Target, a DUF1801 domain-containing protein from Nocardioides: MARKFADVESYLASFPDDVRAVLEAVRRAVLRAVPDAEETIAYDMPTYRLDGTALVHFAGWTTFVSLYPMPVFEGALETELAAYRATRGTGRFPLDRPIPYDLIEQVVRAMAAARS

Starting binder, a nanobody numbered sequentially along its chain: QVQLQESGGGLVQPGGSLRLSCAASGFLDDSFMLRWYRQAPGEEREFVAFIIPFLDTTNYADSVKGRFTISRDNGKNTLYLQMNSLKPEDTAVYFCVATDLDNEDSWGQGTQVTVSS

A model of the two together, with the target as the first chain:
Amino acid sequence: MARKFADVESYLASFPDDVRAVLEAVRRAVLRAVPDAEETIAYDMPTYRLDGTALVHFAGWTTFVSLYPMPVFEGALETELAAYRATRGTGRFPLDRPIPYDLIEQVVRAMAAARS
Amino acid sequence: QVQLQESGGGLVQPGGSLRLSCAASGFLDDSFMLRWYRQAPGEEREFVAFIIPFLDTTNYADSVKGRFTISRDNGKNTLYLQMNSLKPEDTAVYFCVATDLDNEDSWGQGTQVTVSS
Repeated sequence: MARKFADVESYLASFPDDVRAVLEAVRRAVLRAVPDAEETIAYDMPTYRLDGTALVHFAGWTTFVSLYPMPVFEGALETELAAYRATRGTGRFPLDRPIPYDLIEQVVRAMAAARS
Repeated sequence: QVQLQESGGGLVQPGGSLRLSCAASGFLDDSFMLRWYRQAPGEEREFVAFIIPFLDTTNYADSVKGRFTISRDNGKNTLYLQMNSLKPEDTAVYFCVATDLDNEDSWGQGTQVTVSS
């Protein structure tokens, strides 16, 4: 994909309606966790920065939504994330089942808290 | 500016393997997103794989997952794509791409991979 997106709105608009609705819900979950984040595009993905530094990216794919990074956590949070851990730093949320928007919000909130 | 040059393409039989290399001019730090794309004749470019070292993150297109592995050397100047269990559908020109924190891309020239019996 050589196409560059000017903003998250144009990125989301490039997807079919059903995938776009999921990505919009992921976007809302991220912004609930970090309402003060700057929303932009980096690495051709929706990107959320705190204090000028990227916190998290997400991307839509044919069969899943991904979250980068998804650091390794401890305790109950990591237990819930285990099913979605594609690699050490990658969250993968299949489109063929319900997306856990509340869990995504928890992950992003935990990442923001650890930053400080 | 990063300049990229792919190598390692060629003709291989179905089921075979190839390893593509992408040499970068100068030093690529861990903040670059490094990607492989491919383009078959008459088709649009297709994402193959990426790595973002400082995020400890890789991803693959479903069509290549389990068969292809993206990596880079310890010197951080060469990106690799190990391609196993090759199929005729993998025939394409393969490009490496480096994307910086300002979302600016540097593209290689491409290397031809042909999988044919």

The site ran from the target's N-terminus across its Tyr43 loop to a patch formed by Met45, Trp61, Phe64 and Tyr68, with Thr90 and Arg92 beyond. The nanobody's CDR1 and CDR3 loops met the Tyr43 end, while CDR2 covered much of the rest. All structures and binding outcomes were computed, not measured. Each step changed one binder residue in the current lead, initially the starting design.

## Step 1: p.Asn103Leu

Binder Asn103, in CDR3, packed against target Ala42 and hydrogen-bonded to Lys4, Tyr43 and Asp44. Predicted binding after p.Asn103Leu was much weaker, and the substitution was discarded. The variant could not be placed reliably on the target. Leucine is about the size of asparagine but lacks its amide, so lost hydrogen bonds were a likely cause.

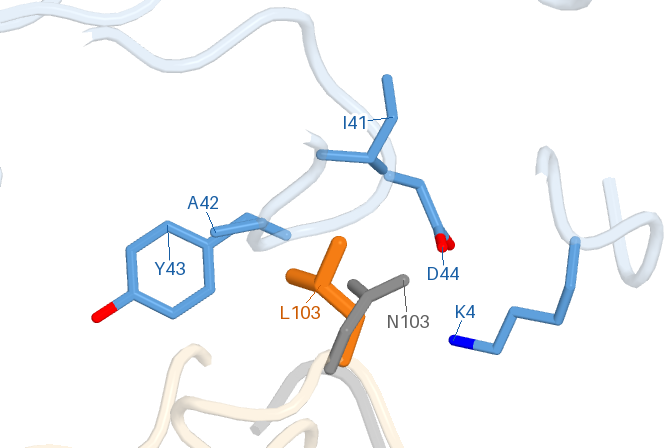
The p.Asn103Leu variant overlaid on the earlier pose, with the old side chain gray, the new one orange, and target Lys4 and Ile41 to Asp44 blue. These views use one predicted model apiece and draw its polar contacts as dashes; the discussion ignores those that don't recur across predictions.

## Step 2: p.Met33Ser

In CDR1, binder Met33 lay against target Tyr43. The predicted effect of p.Met33Ser, judged against the current lead, was a large reduction in binding, so methionine stayed. No dependable binding arrangement emerged. In this background, the aromatic ring may have needed the cover of a long side chain.

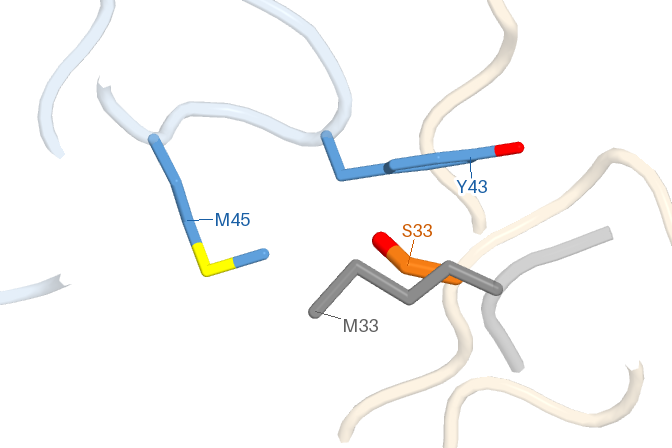
Position 33 with p.Met33Ser, beside target Tyr43 and Met45.

## Step 3: p.Met33Val

The same methionine, still resting on target Tyr43, was replaced by valine. This substitution was expected to weaken the complex and was not kept. The binder's placement was again uncertain. Valine is nonpolar but short and branched, which suggested that hydrophobicity alone could not reproduce methionine's fit.

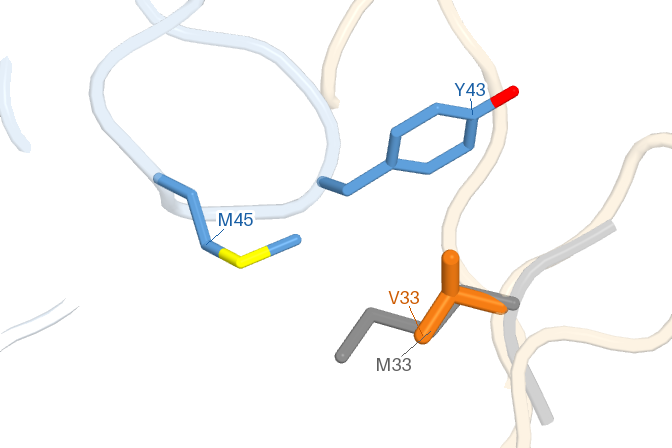
Target Tyr43 and Met45 near the p.Met33Val substitution.

## Step 4: p.Thr57Asp

Binder Thr57, in CDR2, touched target Tyr68 and hydrogen-bonded to the Gly89 backbone. Modelled binding after p.Thr57Asp was stronger, and the variant became the current lead.

The aspartate hydrogen-bonded to target Thr87 and Thr90, whose hydroxyls are natural partners for a carboxylate. Its neighbors also adjusted: binder Ile52 moved from target Tyr43 to Tyr68, Pro53 reached Tyr43, and Asn59 bonded to Arg92, while Asp56 lost its backbone bond to Gly89. The gain probably reflected a better polar anchor and the resettling of CDR2.

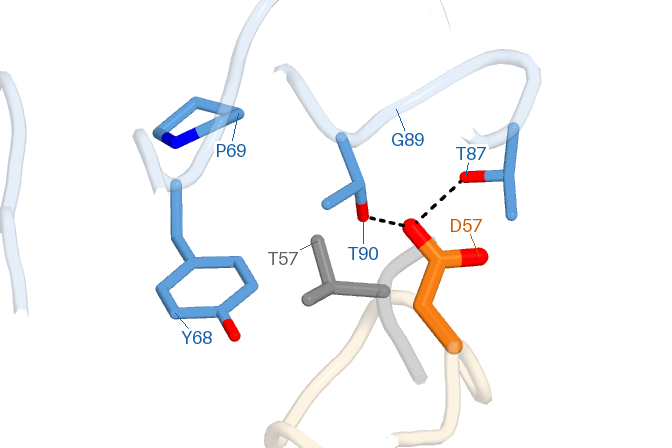
The p.Thr57Asp substitution among target Tyr68, Thr87, Gly89 and Thr90.

## Step 5: p.Ile52Tyr

Binder Ile52, also in CDR2, now rested on target Tyr68. The computed effect of p.Ile52Tyr was a reduction in binding, and isoleucine was retained. Tyrosine kept that contact, reached target Met45 and His57, and hydrogen-bonded to the histidine. These additions did not explain the loss, although the larger ring may have crowded the interface.

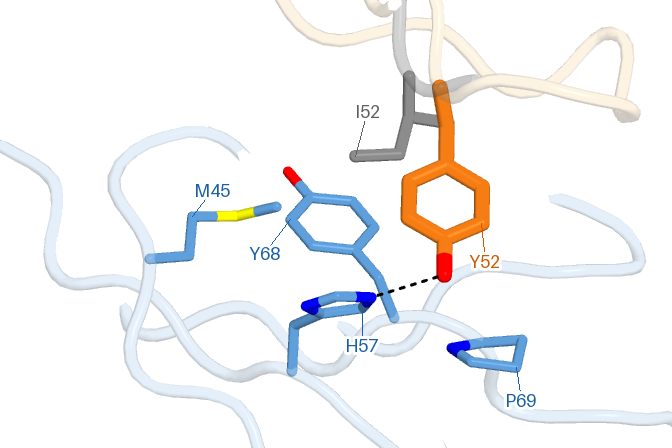
The p.Ile52Tyr substitution with target Met45, His57, Tyr68 and Pro69.

## Step 6: p.Asn59Tyr

At the end of CDR2, binder Asn59 hydrogen-bonded to target Arg92. Introducing tyrosine was expected to leave the complex essentially unchanged, and the current lead stood. The new ring gave up that bond and settled against target Trp61 and Phe64, so aromatic packing apparently offset the lost polar contact.

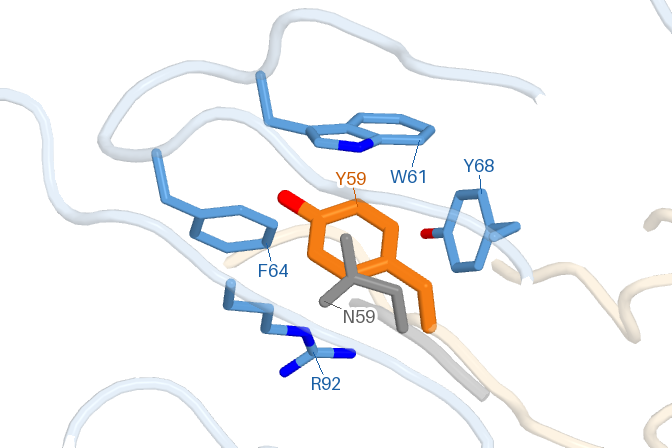
Target Trp61, Phe64, Tyr68 and Arg92 around p.Asn59Tyr.

## Step 7: p.Asp100Asn

Binder Asp100, in CDR3, only grazed target Tyr43. Predicted binding after p.Asp100Asn was stronger, and the substitution was carried forward. Asparagine made equally little contact, and binder Leu55 lost touch with target Pro69, so the contacts offered no explanation. Removing a negative charge while keeping a small polar group may have suited the loop, which bound near the target's acidic Asp44.

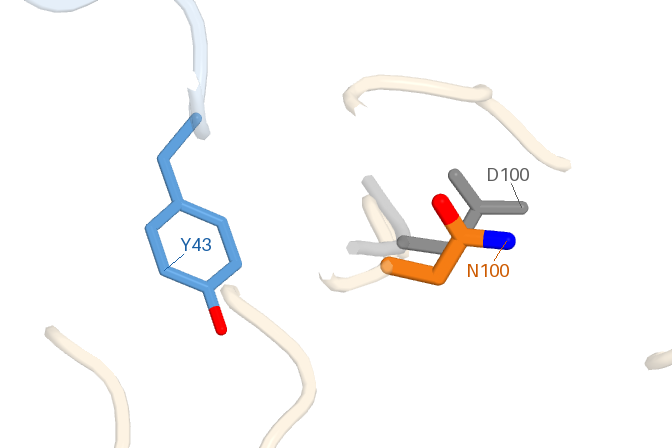
The p.Asp100Asn substitution next to target Tyr43.

## Step 8: p.Met33Ser

Binder Met33 still packed against target Tyr43 when serine was tried again, now alongside Asp57 and Asn100. The modelled effect on binding was an improvement, and this variant became the current lead.

Ser33 both touched target Tyr43 and hydrogen-bonded to its backbone. Binder Arg35 bonded to that backbone too, giving up a salt bridge with target Asp44 but escaping the like charge of Lys4. Binder Ile52 replaced Pro53 against Tyr43, and Phe50 reached target Met45. The small hydroxyl side chain probably let the target loop nestle closer. The reversal from step 2 showed that a substitution's predicted value can depend on the rest of the binder.

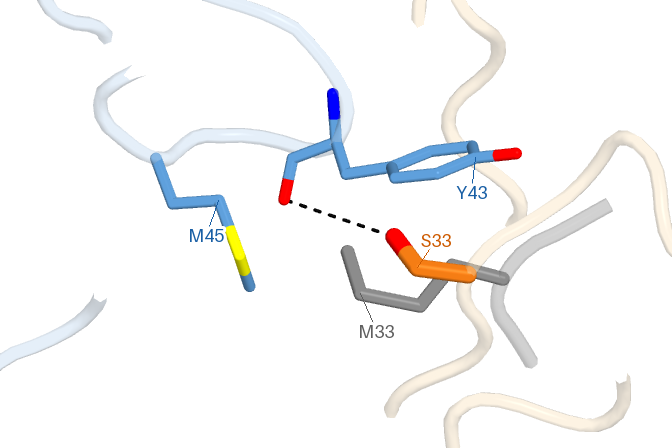
The p.Met33Ser substitution in the updated binder, with target Tyr43 and Met45.

## Step 9: p.Phe32Ala

The adjacent binder residue, Phe32, had only marginal contact with target Tyr43. Truncation to alanine was expected to weaken the complex greatly and was rejected. Alanine likewise skimmed Tyr43, but binder Ile52 lost its hold on that residue. The phenyl ring may have supported the binding loops from within the nanobody.

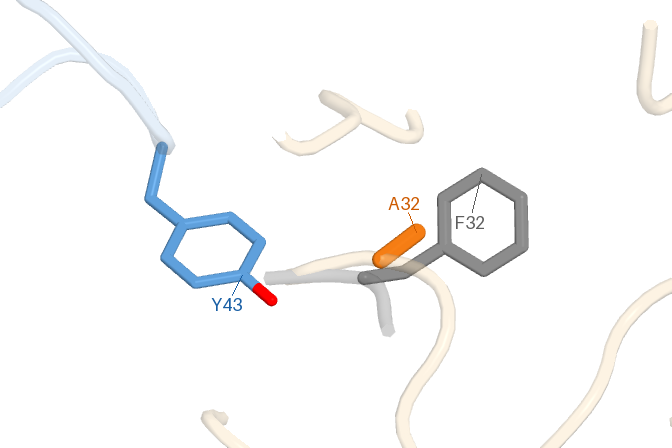
Position 32 with p.Phe32Ala, near target Tyr43.

## Step 10: p.Asn103Tyr

Binder Asn103 now lay against target Ile41 and Ala42, with hydrogen bonds to Lys4 and the Asp44 backbone. Computed binding after p.Asn103Tyr was far weaker, so asparagine remained. No credible complex was obtained. Taken with the leucine result, this suggested a need for a compact amide, which neither a nonpolar chain nor a bulky phenol could imitate.

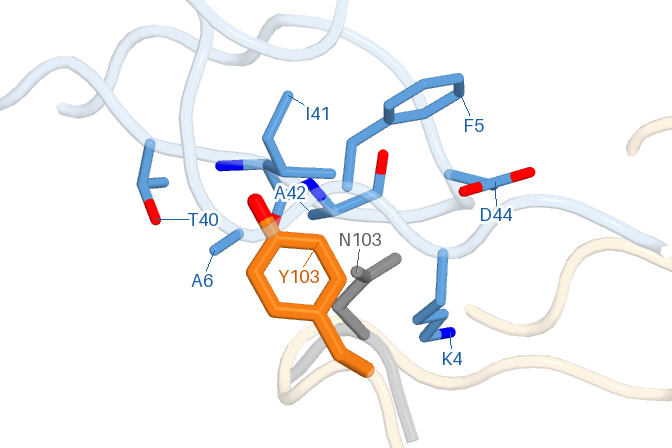
The p.Asn103Tyr variant overlaid on the earlier pose, near target Lys4, Phe5, Ile41, Ala42 and Asp44.

## Step 11: p.Ser33Leu

Binder Ser33 touched target Tyr43 and bonded to its backbone. The predicted effect of p.Ser33Leu was a reduction in binding, and serine was kept.

Leucine preserved the packing but not the hydrogen bond. Binder Arg35 returned to its position near target Asp44 and Lys4, and binder Ile52 and Phe54 lost contact with Tyr43, although Asn103 gained a bond to its backbone. As with methionine in this background, a larger nonpolar side chain seemed to hold the target loop away.

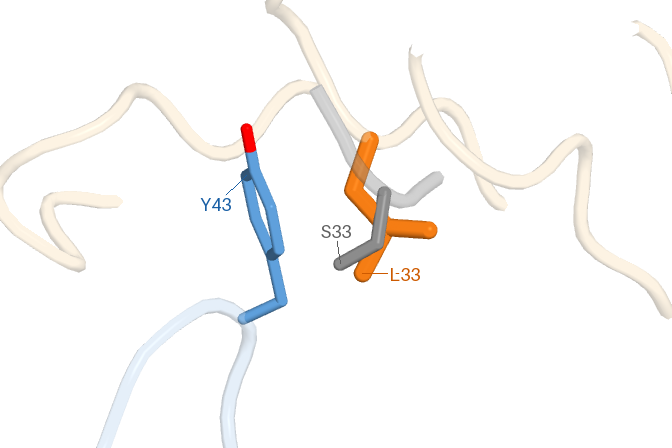
Target Tyr43 beside the p.Ser33Leu substitution.

## Step 12: p.Asn100Leu

By this stage, binder Asn100 shared a backbone-to-backbone hydrogen bond with target Tyr43. Leucine was expected to weaken the complex severely and was not adopted. The variant had no well-defined position on the target. Since leucine has the same backbone groups, the effect was probably indirect, with the neutral, polar asparagine helping to shape CDR3.

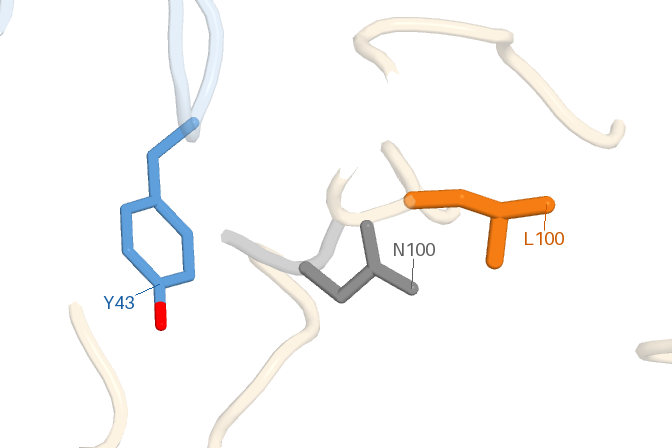
The p.Asn100Leu substitution and target Tyr43.

## Step 13: p.Asp105Asn

Binder Asp105, in CDR3, packed against target Lys4 and formed a salt bridge with it. Modelled binding after p.Asp105Asn was much weaker, and aspartate stayed.

The amide bonded to the target's Ala2 backbone instead, while binder Asn103 lost its bond to Lys4 and framework Tyr37 left Ala2. Because the two side chains are similar in shape, the charge was probably what secured the target's N-terminus. The same exchange had helped at position 100, where no salt bridge to the target was at stake.

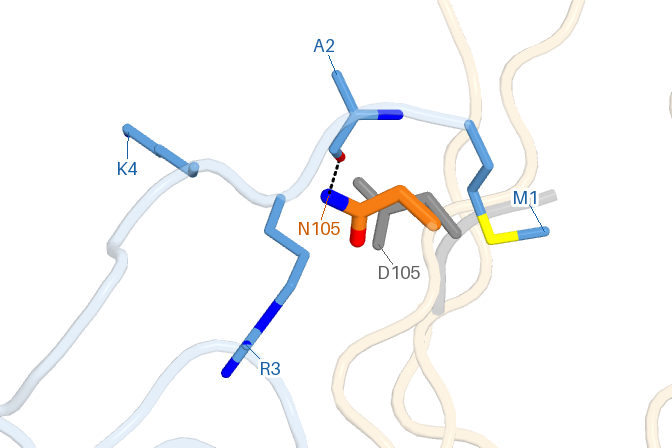
The p.Asp105Asn substitution facing target Met1, Ala2, Arg3 and Lys4.

## Step 14: p.Glu104Met

Its neighbor in the binder, Glu104, just brushed target Lys4. The computed effect of p.Glu104Met was a reduction in binding, leaving the current lead in place. Methionine made only glancing contact with target Met1 and Arg3, while binder Ser31 lost its bond to Tyr43 and Tyr37 lost contact with Ala2. Glutamate may have attracted the basic N-terminal segment even without a salt bridge.

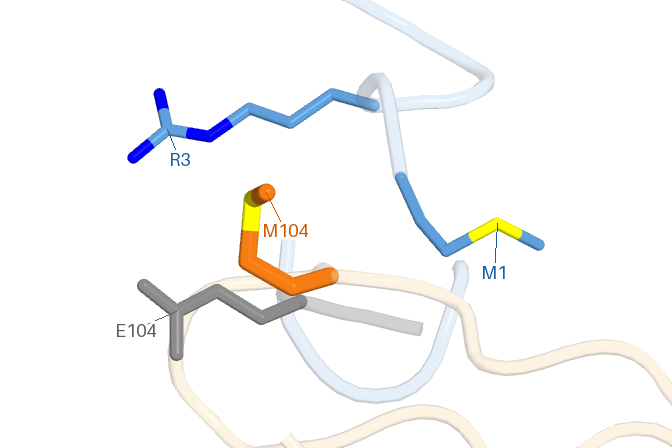
Target Met1 and Arg3 near p.Glu104Met.

## Step 15: p.Asp57Ser

Binder Asp57 now packed against target Tyr68, Thr87 and Thr90 and formed a salt bridge with Arg92. Serine was expected to weaken the complex sharply and was discarded. The binder could no longer be positioned with confidence. A hydroxyl, like that of the original threonine, can hydrogen-bond but cannot balance arginine's charge, which pointed to the carboxylate as the useful feature.

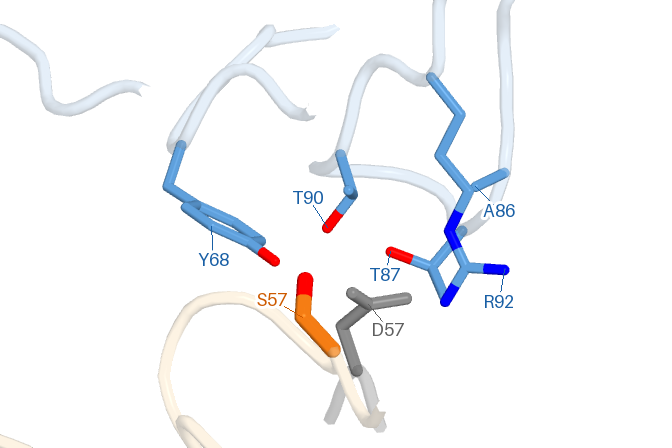
The p.Asp57Ser variant overlaid on the earlier pose, with target Tyr68, Thr87, Thr90 and Arg92.

## Step 16: p.Phe54Leu

In CDR2, binder Phe54 lay against target Tyr43. Predicted binding after p.Phe54Leu was far weaker, so phenylalanine was retained. Leucine found no consistent partner on the target. Binder Asp57 also lost contact with target Thr87, although Asn59 gained a hydrogen bond to Tyr68. The reach and flat face of an aromatic ring appeared to matter here.

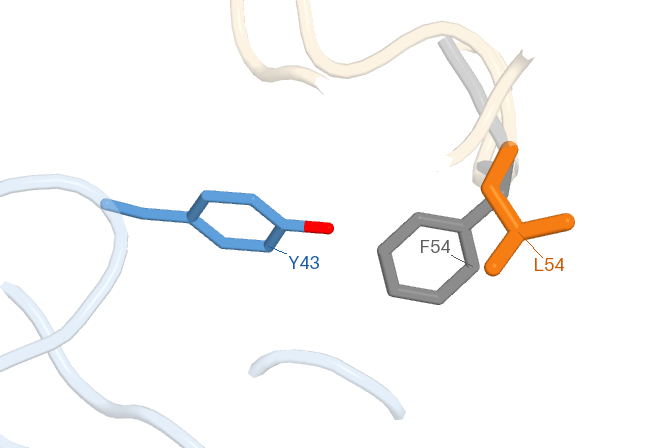
Position 54 with p.Phe54Leu, beside target Tyr43.

## Step 17: p.Leu55Ala

Binder Leu55, next along CDR2, touched target Tyr68, Pro69 and Gly89, and its backbone bonded to Thr87. The modelled effect of p.Leu55Ala was an improvement in binding, and the substitution joined the current lead.

Alanine kept all but the Pro69 contact and added a backbone bond to target Thr90. Binder Phe54 gained packing against target Tyr68 and Pro69, while Asp57 lost touch with Thr87. Trimming the leucine probably made room for the neighboring ring and let the backbone approach more closely.

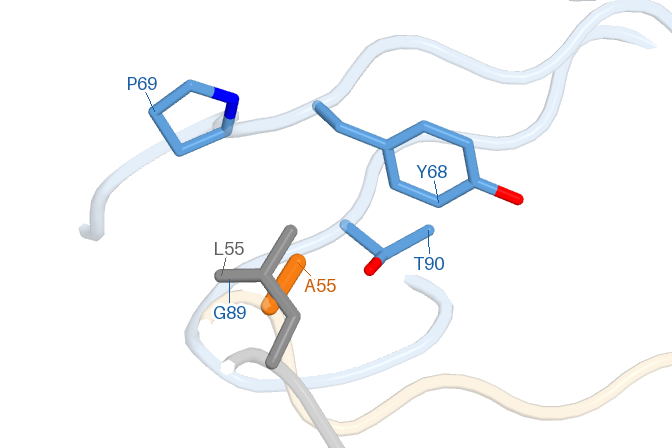
The p.Leu55Ala substitution among target Tyr68, Pro69, Gly89 and Thr90.

## Step 18: p.Asp57Val

Binder Asp57 hydrogen-bonded to target Tyr68, packed against it and Thr90, and retained its salt bridge with Arg92. Valine was expected to weaken the complex greatly and was rejected. No trustworthy arrangement of the two proteins resulted. With neither charge nor side-chain hydrogen bonding, valine presumably left these polar target groups unsatisfied.

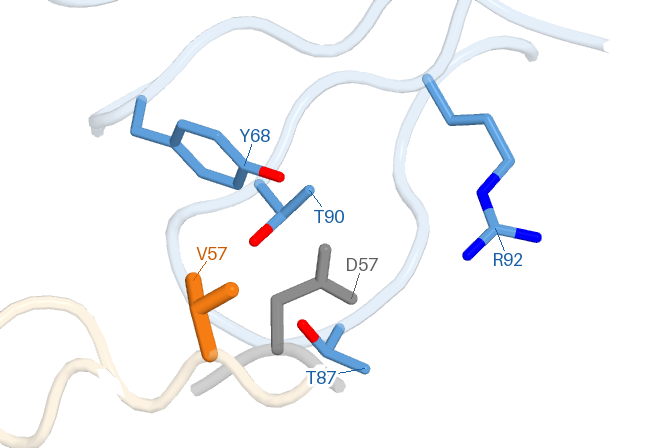
Target Tyr68, Thr87, Thr90 and Arg92 around p.Asp57Val.

## The resulting design

The best design carried p.Met33Ser/p.Leu55Ala/p.Thr57Asp/p.Asp100Asn. Its interface was modelled with confidence, and its predicted binding was far stronger than that of the starting nanobody.

Final sequence: QVQLQESGGGLVQPGGSLRLSCAASGFLDDSFSLRWYRQAPGEEREFVAFIIPFADDTNYADSVKGRFTISRDNGKNTLYLQMNSLKPEDTAVYFCVATNLDNEDSWGQGTQVTVSS

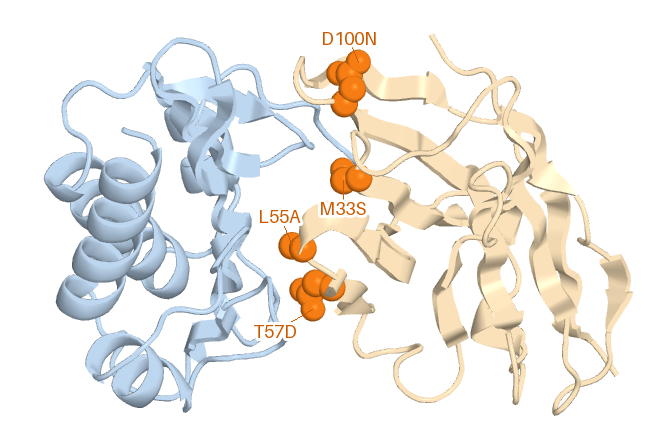
The whole final complex, with the target pale blue, the binder pale orange and the substituted side chains as orange spheres.

## What the predictions favored

Target Tyr43 was the center of the interface. Binder Ser33, Ile52, Phe54, Thr99 and Leu101 surrounded it, while Ser31, Arg35 and Asn100 supplied hydrogen bonds. The predictions favored an aromatic ring at binder position 54, a neutral amide at 100 and, once Asp57 and Asn100 were present, serine at 33. Framework Phe47 and CDR2 Phe50 covered target Trp61, with Phe50 also reaching Met45 and Tyr68, though neither was varied.

Charge pairs flanked this center, with binder Asp57 facing target Arg92 and binder Asp105 facing target Lys4. The predictions favored carboxylates at both positions, supported by a compact asparagine at 103 and a small alanine at 55. Position 59 accepted either asparagine or tyrosine.

The changes to avoid, on these predictions, were neutralizing either of those aspartates, enlarging binder position 52 or 103, and placing leucine at 33, 54, 100 or 103. Binder Phe32 and Glu104 were also best left alone, despite how little they touched the target.